The binder covered a surface of the DUF2380 domain-containing protein from Methylobacteriaceae where several strands met neighboring helices and loops. Aliphatic side chains and a tryptophan made much of this surface hydrophobic, with charged and polar residues among them.

Target sequence: MVVLPIKLLDTSGEPTDQTSEHTERLARLADGLATNLTRSGLYRATVLPADNLRQDCPSEAVACLLKAAQTRGAELILVGVVHKSSTLIMQLWARLVDARSGQDLYSRDLNFRGDTDESWQRAERFLVAEIRDETIKVHGK

The binder was a nanobody (VHH) of 115 residues, with this starting sequence: QLQLVESGGGLVQAGGSMRLSCAASRHYPLDYMGWHRQAPGKQRELVAKIGSTVAEYADSVKGRFTISRDNTKNTVYLQMNSLKVEDTAVYYCAADWPYRIMRYWGQGTQVTVSS

All complexes were modeled, and the binding outcomes were predicted from them rather than measured. Residues are numbered sequentially along each chain, not by an antibody scheme. Each replacement was made in the working design, the best binder up to that point.

## Design 1: Y99V

The binder's Y99, in CDR3, lay against target L4, K7, L53, E60, L65 and V79 and formed a hydrogen bond to the backbone of target P5. With Y99V, engagement with the target was predicted to weaken, and the replacement was dropped. The variant could not be placed reliably. Valine was probably too short to fill the pocket, and its side chain offered no hydrogen bond.

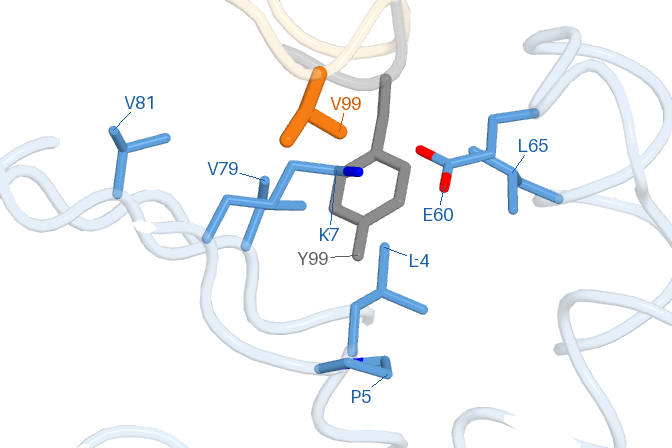
Y99V, with the old side chain in gray, the new one in orange, and target residues including L4, P5, L65 and V79 in blue. Only one of the repeated predictions is pictured each time, with dashes for its possible hydrogen bonds; the text follows the consensus of the predictions, so the two can differ.

## Design 2: I101L

The binder's I101, in CDR3, touched target V97. The predicted change in binding for I101L was negligible, so isoleucine stayed. Leucine met the target's helical V62, L65 and L66 instead, apparently trading one hydrophobic patch for another of similar value.

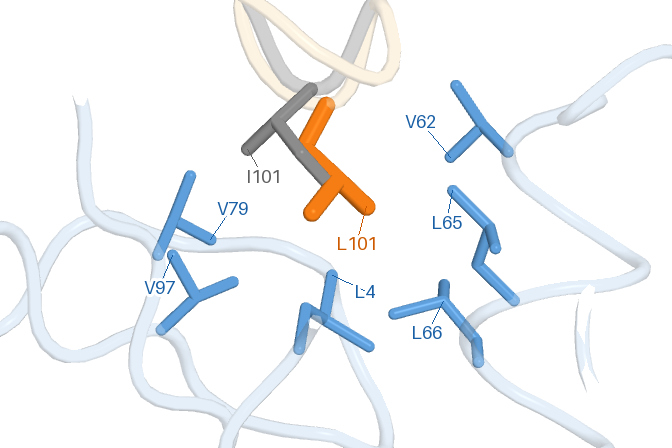
I101L beside target V62, L65, L66 and V97.

## Design 3: Y99F

Y99F removed only the hydroxyl from the CDR3 tyrosine that bonded to the target's P5 backbone. The variant was predicted to perform worse than the working design and was set aside. Its position on the target was uncertain, but the result suggested that an aromatic ring alone did not satisfy this pocket.

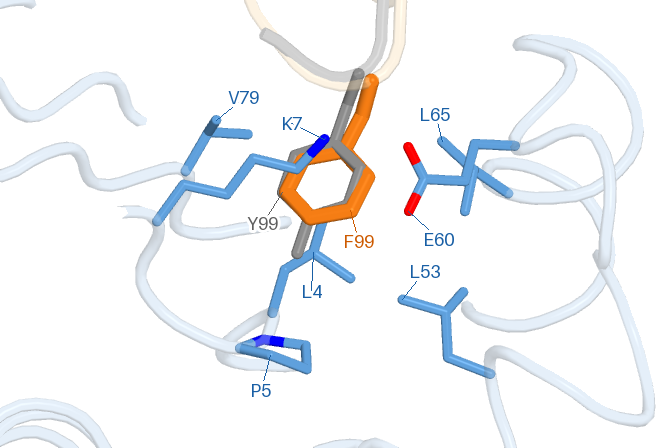
Y99F among target L4, P5, K7, L53 and L65.

## Design 4: P29Y

The binder's P29, in CDR1, rested on target strand residues V81 and W93. Carrying P29Y, the binder was expected to bind less readily, and proline was retained. No dependable arrangement emerged. Tyrosine may have been too bulky, or the loop may have needed the backbone restraint of proline.

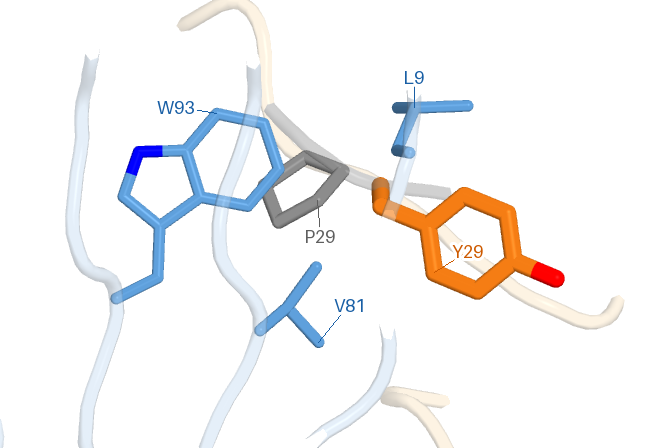
P29Y near target L9, V81 and W93.

## Design 5: W97Q

The binder's W97, in CDR3, lay across target strand residues V79, W93 and R95. Once the binder took on W97Q, its predicted engagement was impaired, so tryptophan stayed. The new contacts could not be read with confidence. The smaller, polar glutamine presumably could not cover these side chains as a broad indole ring did.

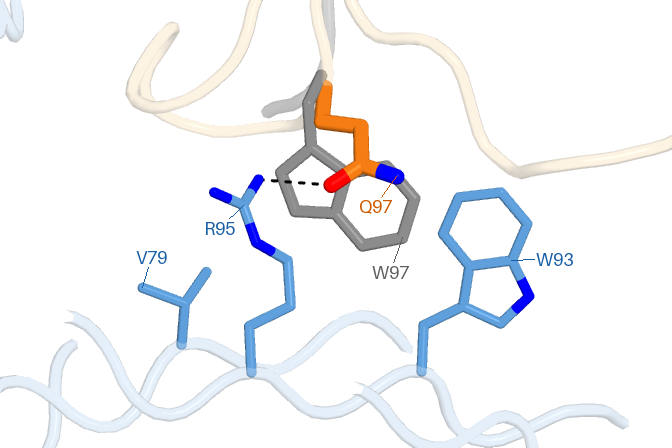
W97Q with target V79, W93 and R95.

## Design 6: Y99L

Y99L put leucine in place of the CDR3 tyrosine, whose neighbors included target L4, L53 and L65. The computed effect was a decrease in binding, and the working design stood. The model gave no trustworthy placement. Hydrophobicity was probably insufficient without tyrosine's length and hydroxyl.

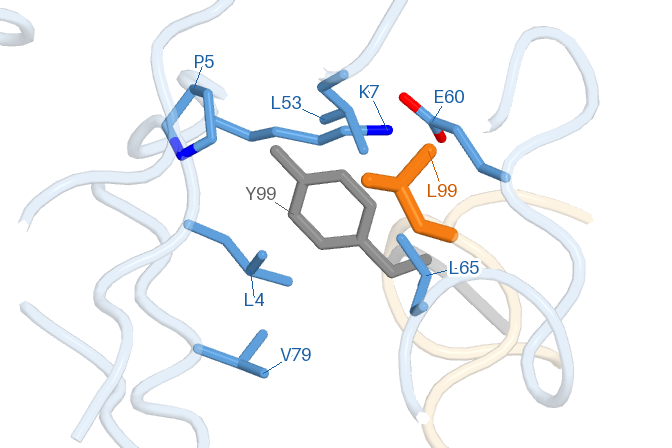
Y99L laid onto the earlier design's pose, among target L4, P5, L53 and L65.

## Design 7: Y99E

Y99E introduced an acid where the CDR3 tyrosine had touched target K7, E60 and several aliphatic residues. This variant fell below the working design in predicted binding and was not kept. Its binding mode remained unresolved. Burying a carboxylate near target E60 may have cost more than any pairing with target K7 could repay.

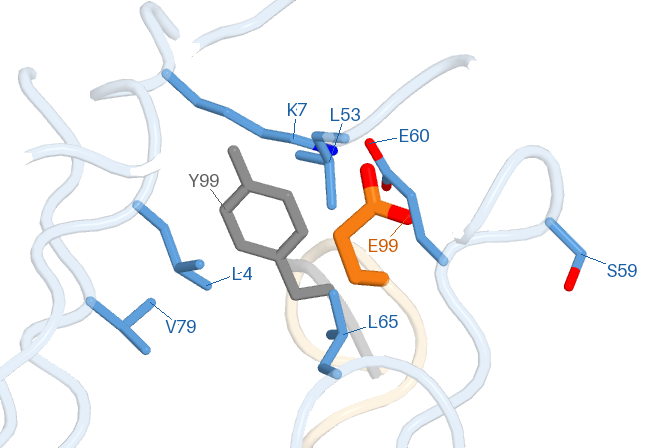
Y99E overlaid on the earlier design's pose, near target K7, S59, E60 and L65.

## Design 8: Y99K

Y99K placed a positive charge at the same CDR3 position, between target K7, E60 and their hydrophobic neighbors. The binder was now predicted to bind less readily, and tyrosine remained. No reliable complex was obtained. A flexible, charged chain was probably a poor substitute for a flat ring in this largely nonpolar pocket.

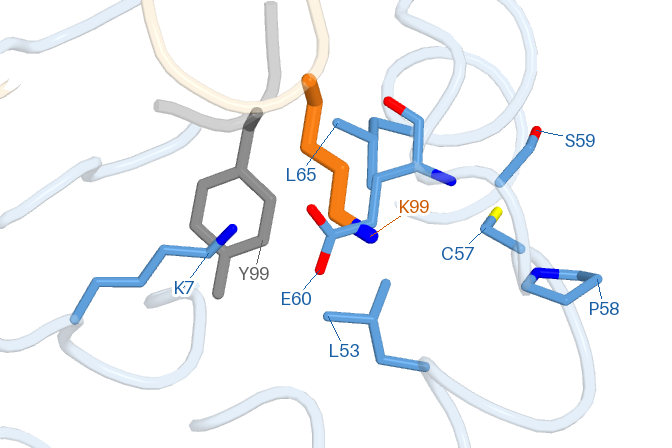
Y99K superimposed on the earlier design's pose, near target K7, L53, S59 and E60.

## Design 9: M102D

The binder's M102, in CDR3, leaned on target R95 and D104. With M102D, engagement was predicted to improve, and this variant became the working design.

The aspartate formed a salt bridge with target R95. Elsewhere, binder P29 gained contact with target H83, framework residue N71 reached target T11, and binder I101 shifted from target V97 to V79. Binder Y104 lost its hydrogen bond to target R95. Pairing the arginine with an opposite charge was the likeliest benefit, although the accompanying shifts may also have contributed.

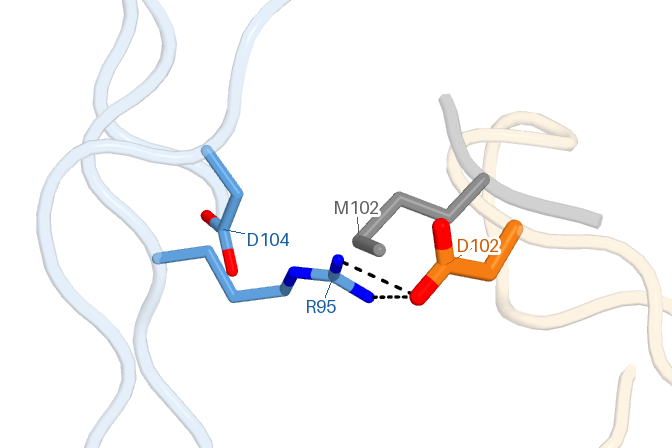
M102D beside target R95 and D104.

## Design 10: I101L

With D102 in the binder, its CDR3 residue I101 sat against target V79 and R95. The predicted change for I101L was an increase in binding, and the replacement was carried forward. Leucine kept both contacts and added target V62, so its different branching apparently let it span strands and helix. The same replacement had been neutral before M102D, suggesting that its value depended on how the loop was seated.

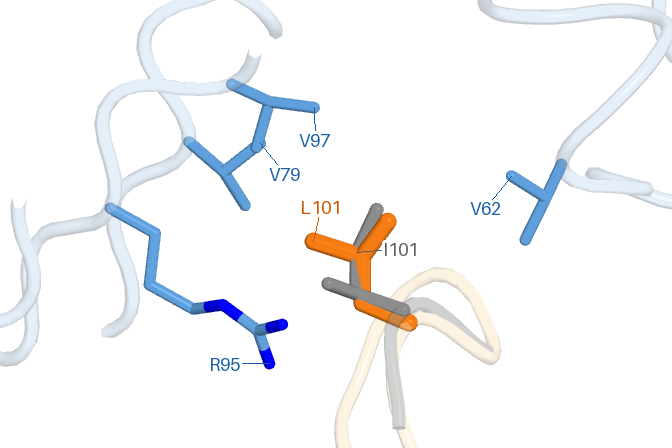
I101L among target V62, V79, R95 and V97.

## Design 11: P29V

The binder's P29 now touched target V81, H83 and W93. The P29V variant was predicted to perform far worse than the working design and was discarded. It could not be positioned with any certainty. Because valine is close to proline in size, the loss pointed to a need for proline's ring shape or its restraint on CDR1.

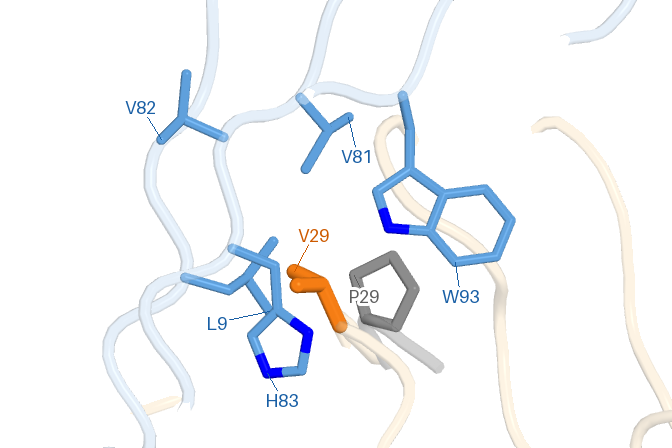
P29V laid onto the earlier design's pose, by target V81, H83 and W93.

## Design 12: P29Y

P29Y again replaced the CDR1 proline facing target V81, H83 and W93, this time in a binder carrying L101 and D102. The variant was expected to bind much less readily, so proline stayed.

Tyrosine kept those neighbors and also touched target D109, forming a hydrogen bond with it. Binder D31 gained packing against target K7, as did binder P98 against target W93. However, binder W97 lost contact with target V79, V81 and R95. Making room for the large ring in CDR1 seemingly unseated the CDR3 tryptophan, which outweighed the gains.

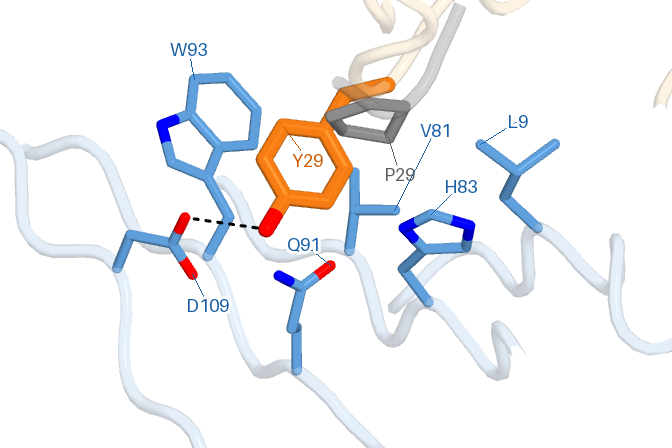
P29Y with target V81, H83, W93 and D109.

## Design 13: P29L

P29L offered an aliphatic side chain to the proline's partners, target V81, H83 and W93. With this replacement, predicted engagement was severely impaired, and the working design was unchanged. The modeled complex was too uncertain to interpret. Together with valine and tyrosine, leucine suggested that hydrophobic bulk could not replace proline's geometry.

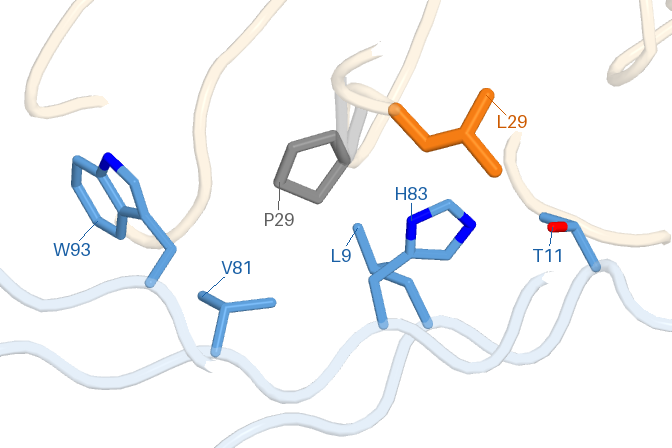
P29L near target L9, V81, H83 and W93.

## Design 14: S52L

The binder's S52, in CDR2, made no consistent contact with the target. The computed effect of S52L was an increase in binding, and it joined the working design. Leucine reached L9 on a target strand, probably extending the hydrophobic interface over a side chain that the short, polar serine could not cover.

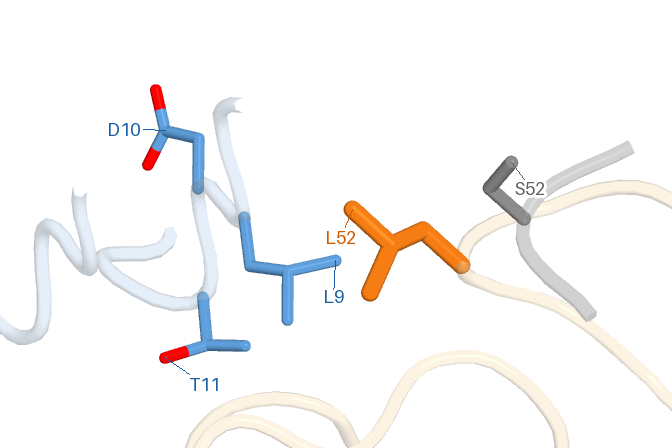
S52L beside target L9, D10 and T11.

## Design 15: L52D

L52D exchanged the CDR2 leucine resting on target L9 for aspartate. The variant performed worse than the working design in the predictions, and leucine was kept. Aspartate found no lasting partner, although binder R26 gained a hydrogen bond to the target's S85 backbone and binder P29 met target L9. These additions apparently did not make up for the lost leucine packing.

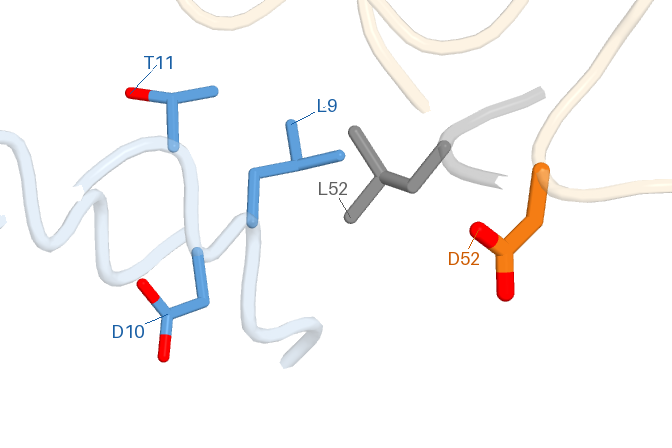
L52D beside target L9, D10 and T11.

## Design 16: R100S

The binder's R100, in CDR3, formed a hydrogen bond to the backbone of S59 in a target loop. Carrying R100S, the binder was predicted to bind about as before, and the working design kept arginine. Serine only grazed target V62, which suggested that the hydrogen bond had contributed little overall.

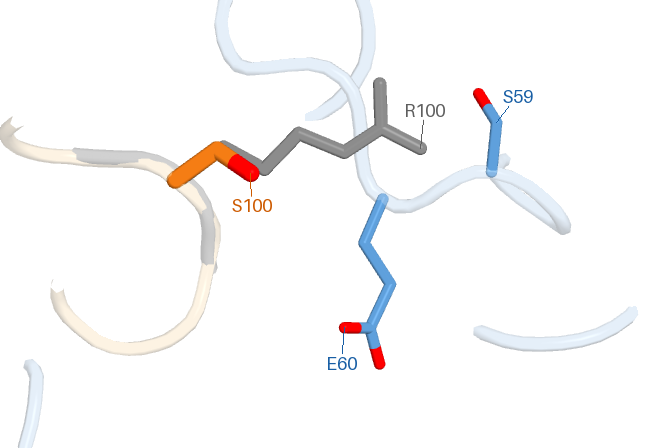
R100S near target S59 and E60.

## Design 17: Y99F

Y99F was repeated in the working design, where the CDR3 tyrosine retained its original contacts, including the bond to target P5. Engagement was predicted to suffer, and the replacement was dropped. Phenylalanine still lay against target L4, K7, E60, L65 and V79, but lost target L53 and the hydrogen bond. The hydroxyl therefore seemed to matter, probably by satisfying a backbone group within the pocket.

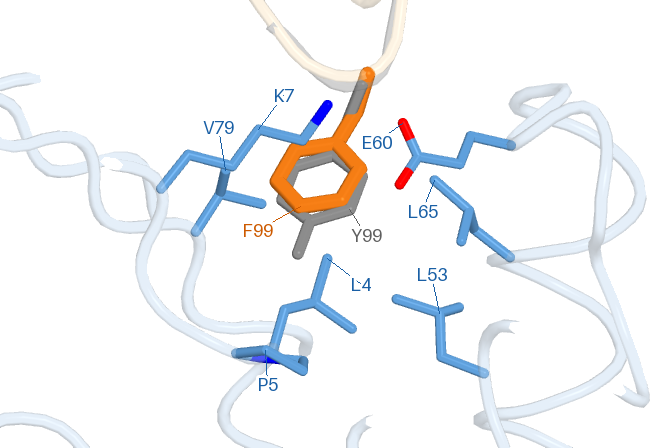
Y99F among target L4, P5, L53, L65 and V79.

## Design 18: L101Y

The binder's L101, in CDR3, bridged target V62, V79 and R95. The predicted change for L101Y was a large decrease in binding, so leucine remained. Tyrosine kept target R95 but left V62 and V79 for target V97 and D104. The ring was probably too large for the space between helix and strands.

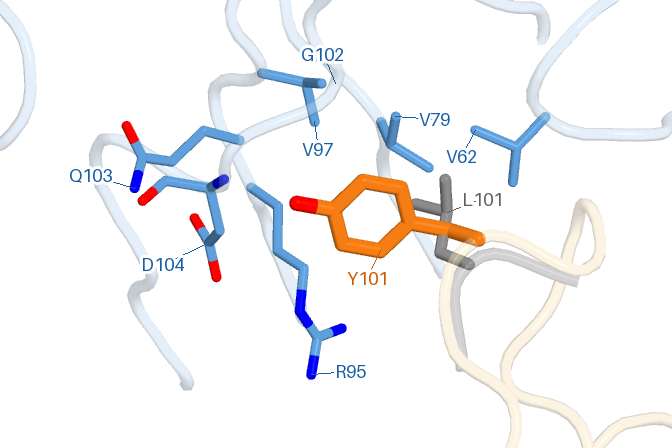
L101Y with target V62, V79, R95, V97 and D104.

## The final design

The best design combined S52L, I101L and M102D. It ranked far above the start in predicted binding, and its interface was modeled with confidence.

Final sequence: QLQLVESGGGLVQAGGSMRLSCAASRHYPLDYMGWHRQAPGKQRELVAKIGLTVAEYADSVKGRFTISRDNTKNTVYLQMNSLKVEDTAVYYCAADWPYRLDRYWGQGTQVTVSS

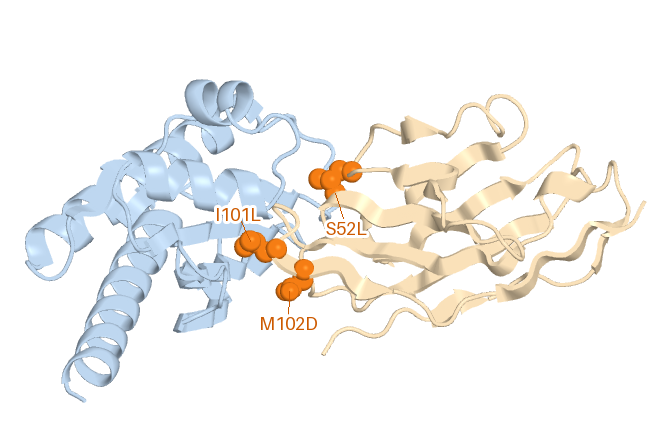
The final complex, with the target in pale blue, the binder in pale orange, and the side chains changed by S52L, I101L and M102D as orange spheres.

## What the target wanted

The predictions favored a binder anchored by CDR3 aromatics: a tyrosine at 99 that filled the pocket and bonded to the target's P5 backbone, and a tryptophan at 97 over target V79, V81, W93 and R95. Around them, they preferred proline at 29 against target H83 and W93, leucine at 52 on target L9, and aspartate at 102 paired with target R95. With that aspartate present, leucine at 101 best suited the space between target V62 and V79. Binder position 100 tolerated serine.

The predictions disfavored losing the hydroxyl or ring at binder position 99, or placing either charge there. They also argued against glutamine at 97 and serine or aspartate at 52, and most strongly against tyrosine at 101 and every tested substitute for proline at 29.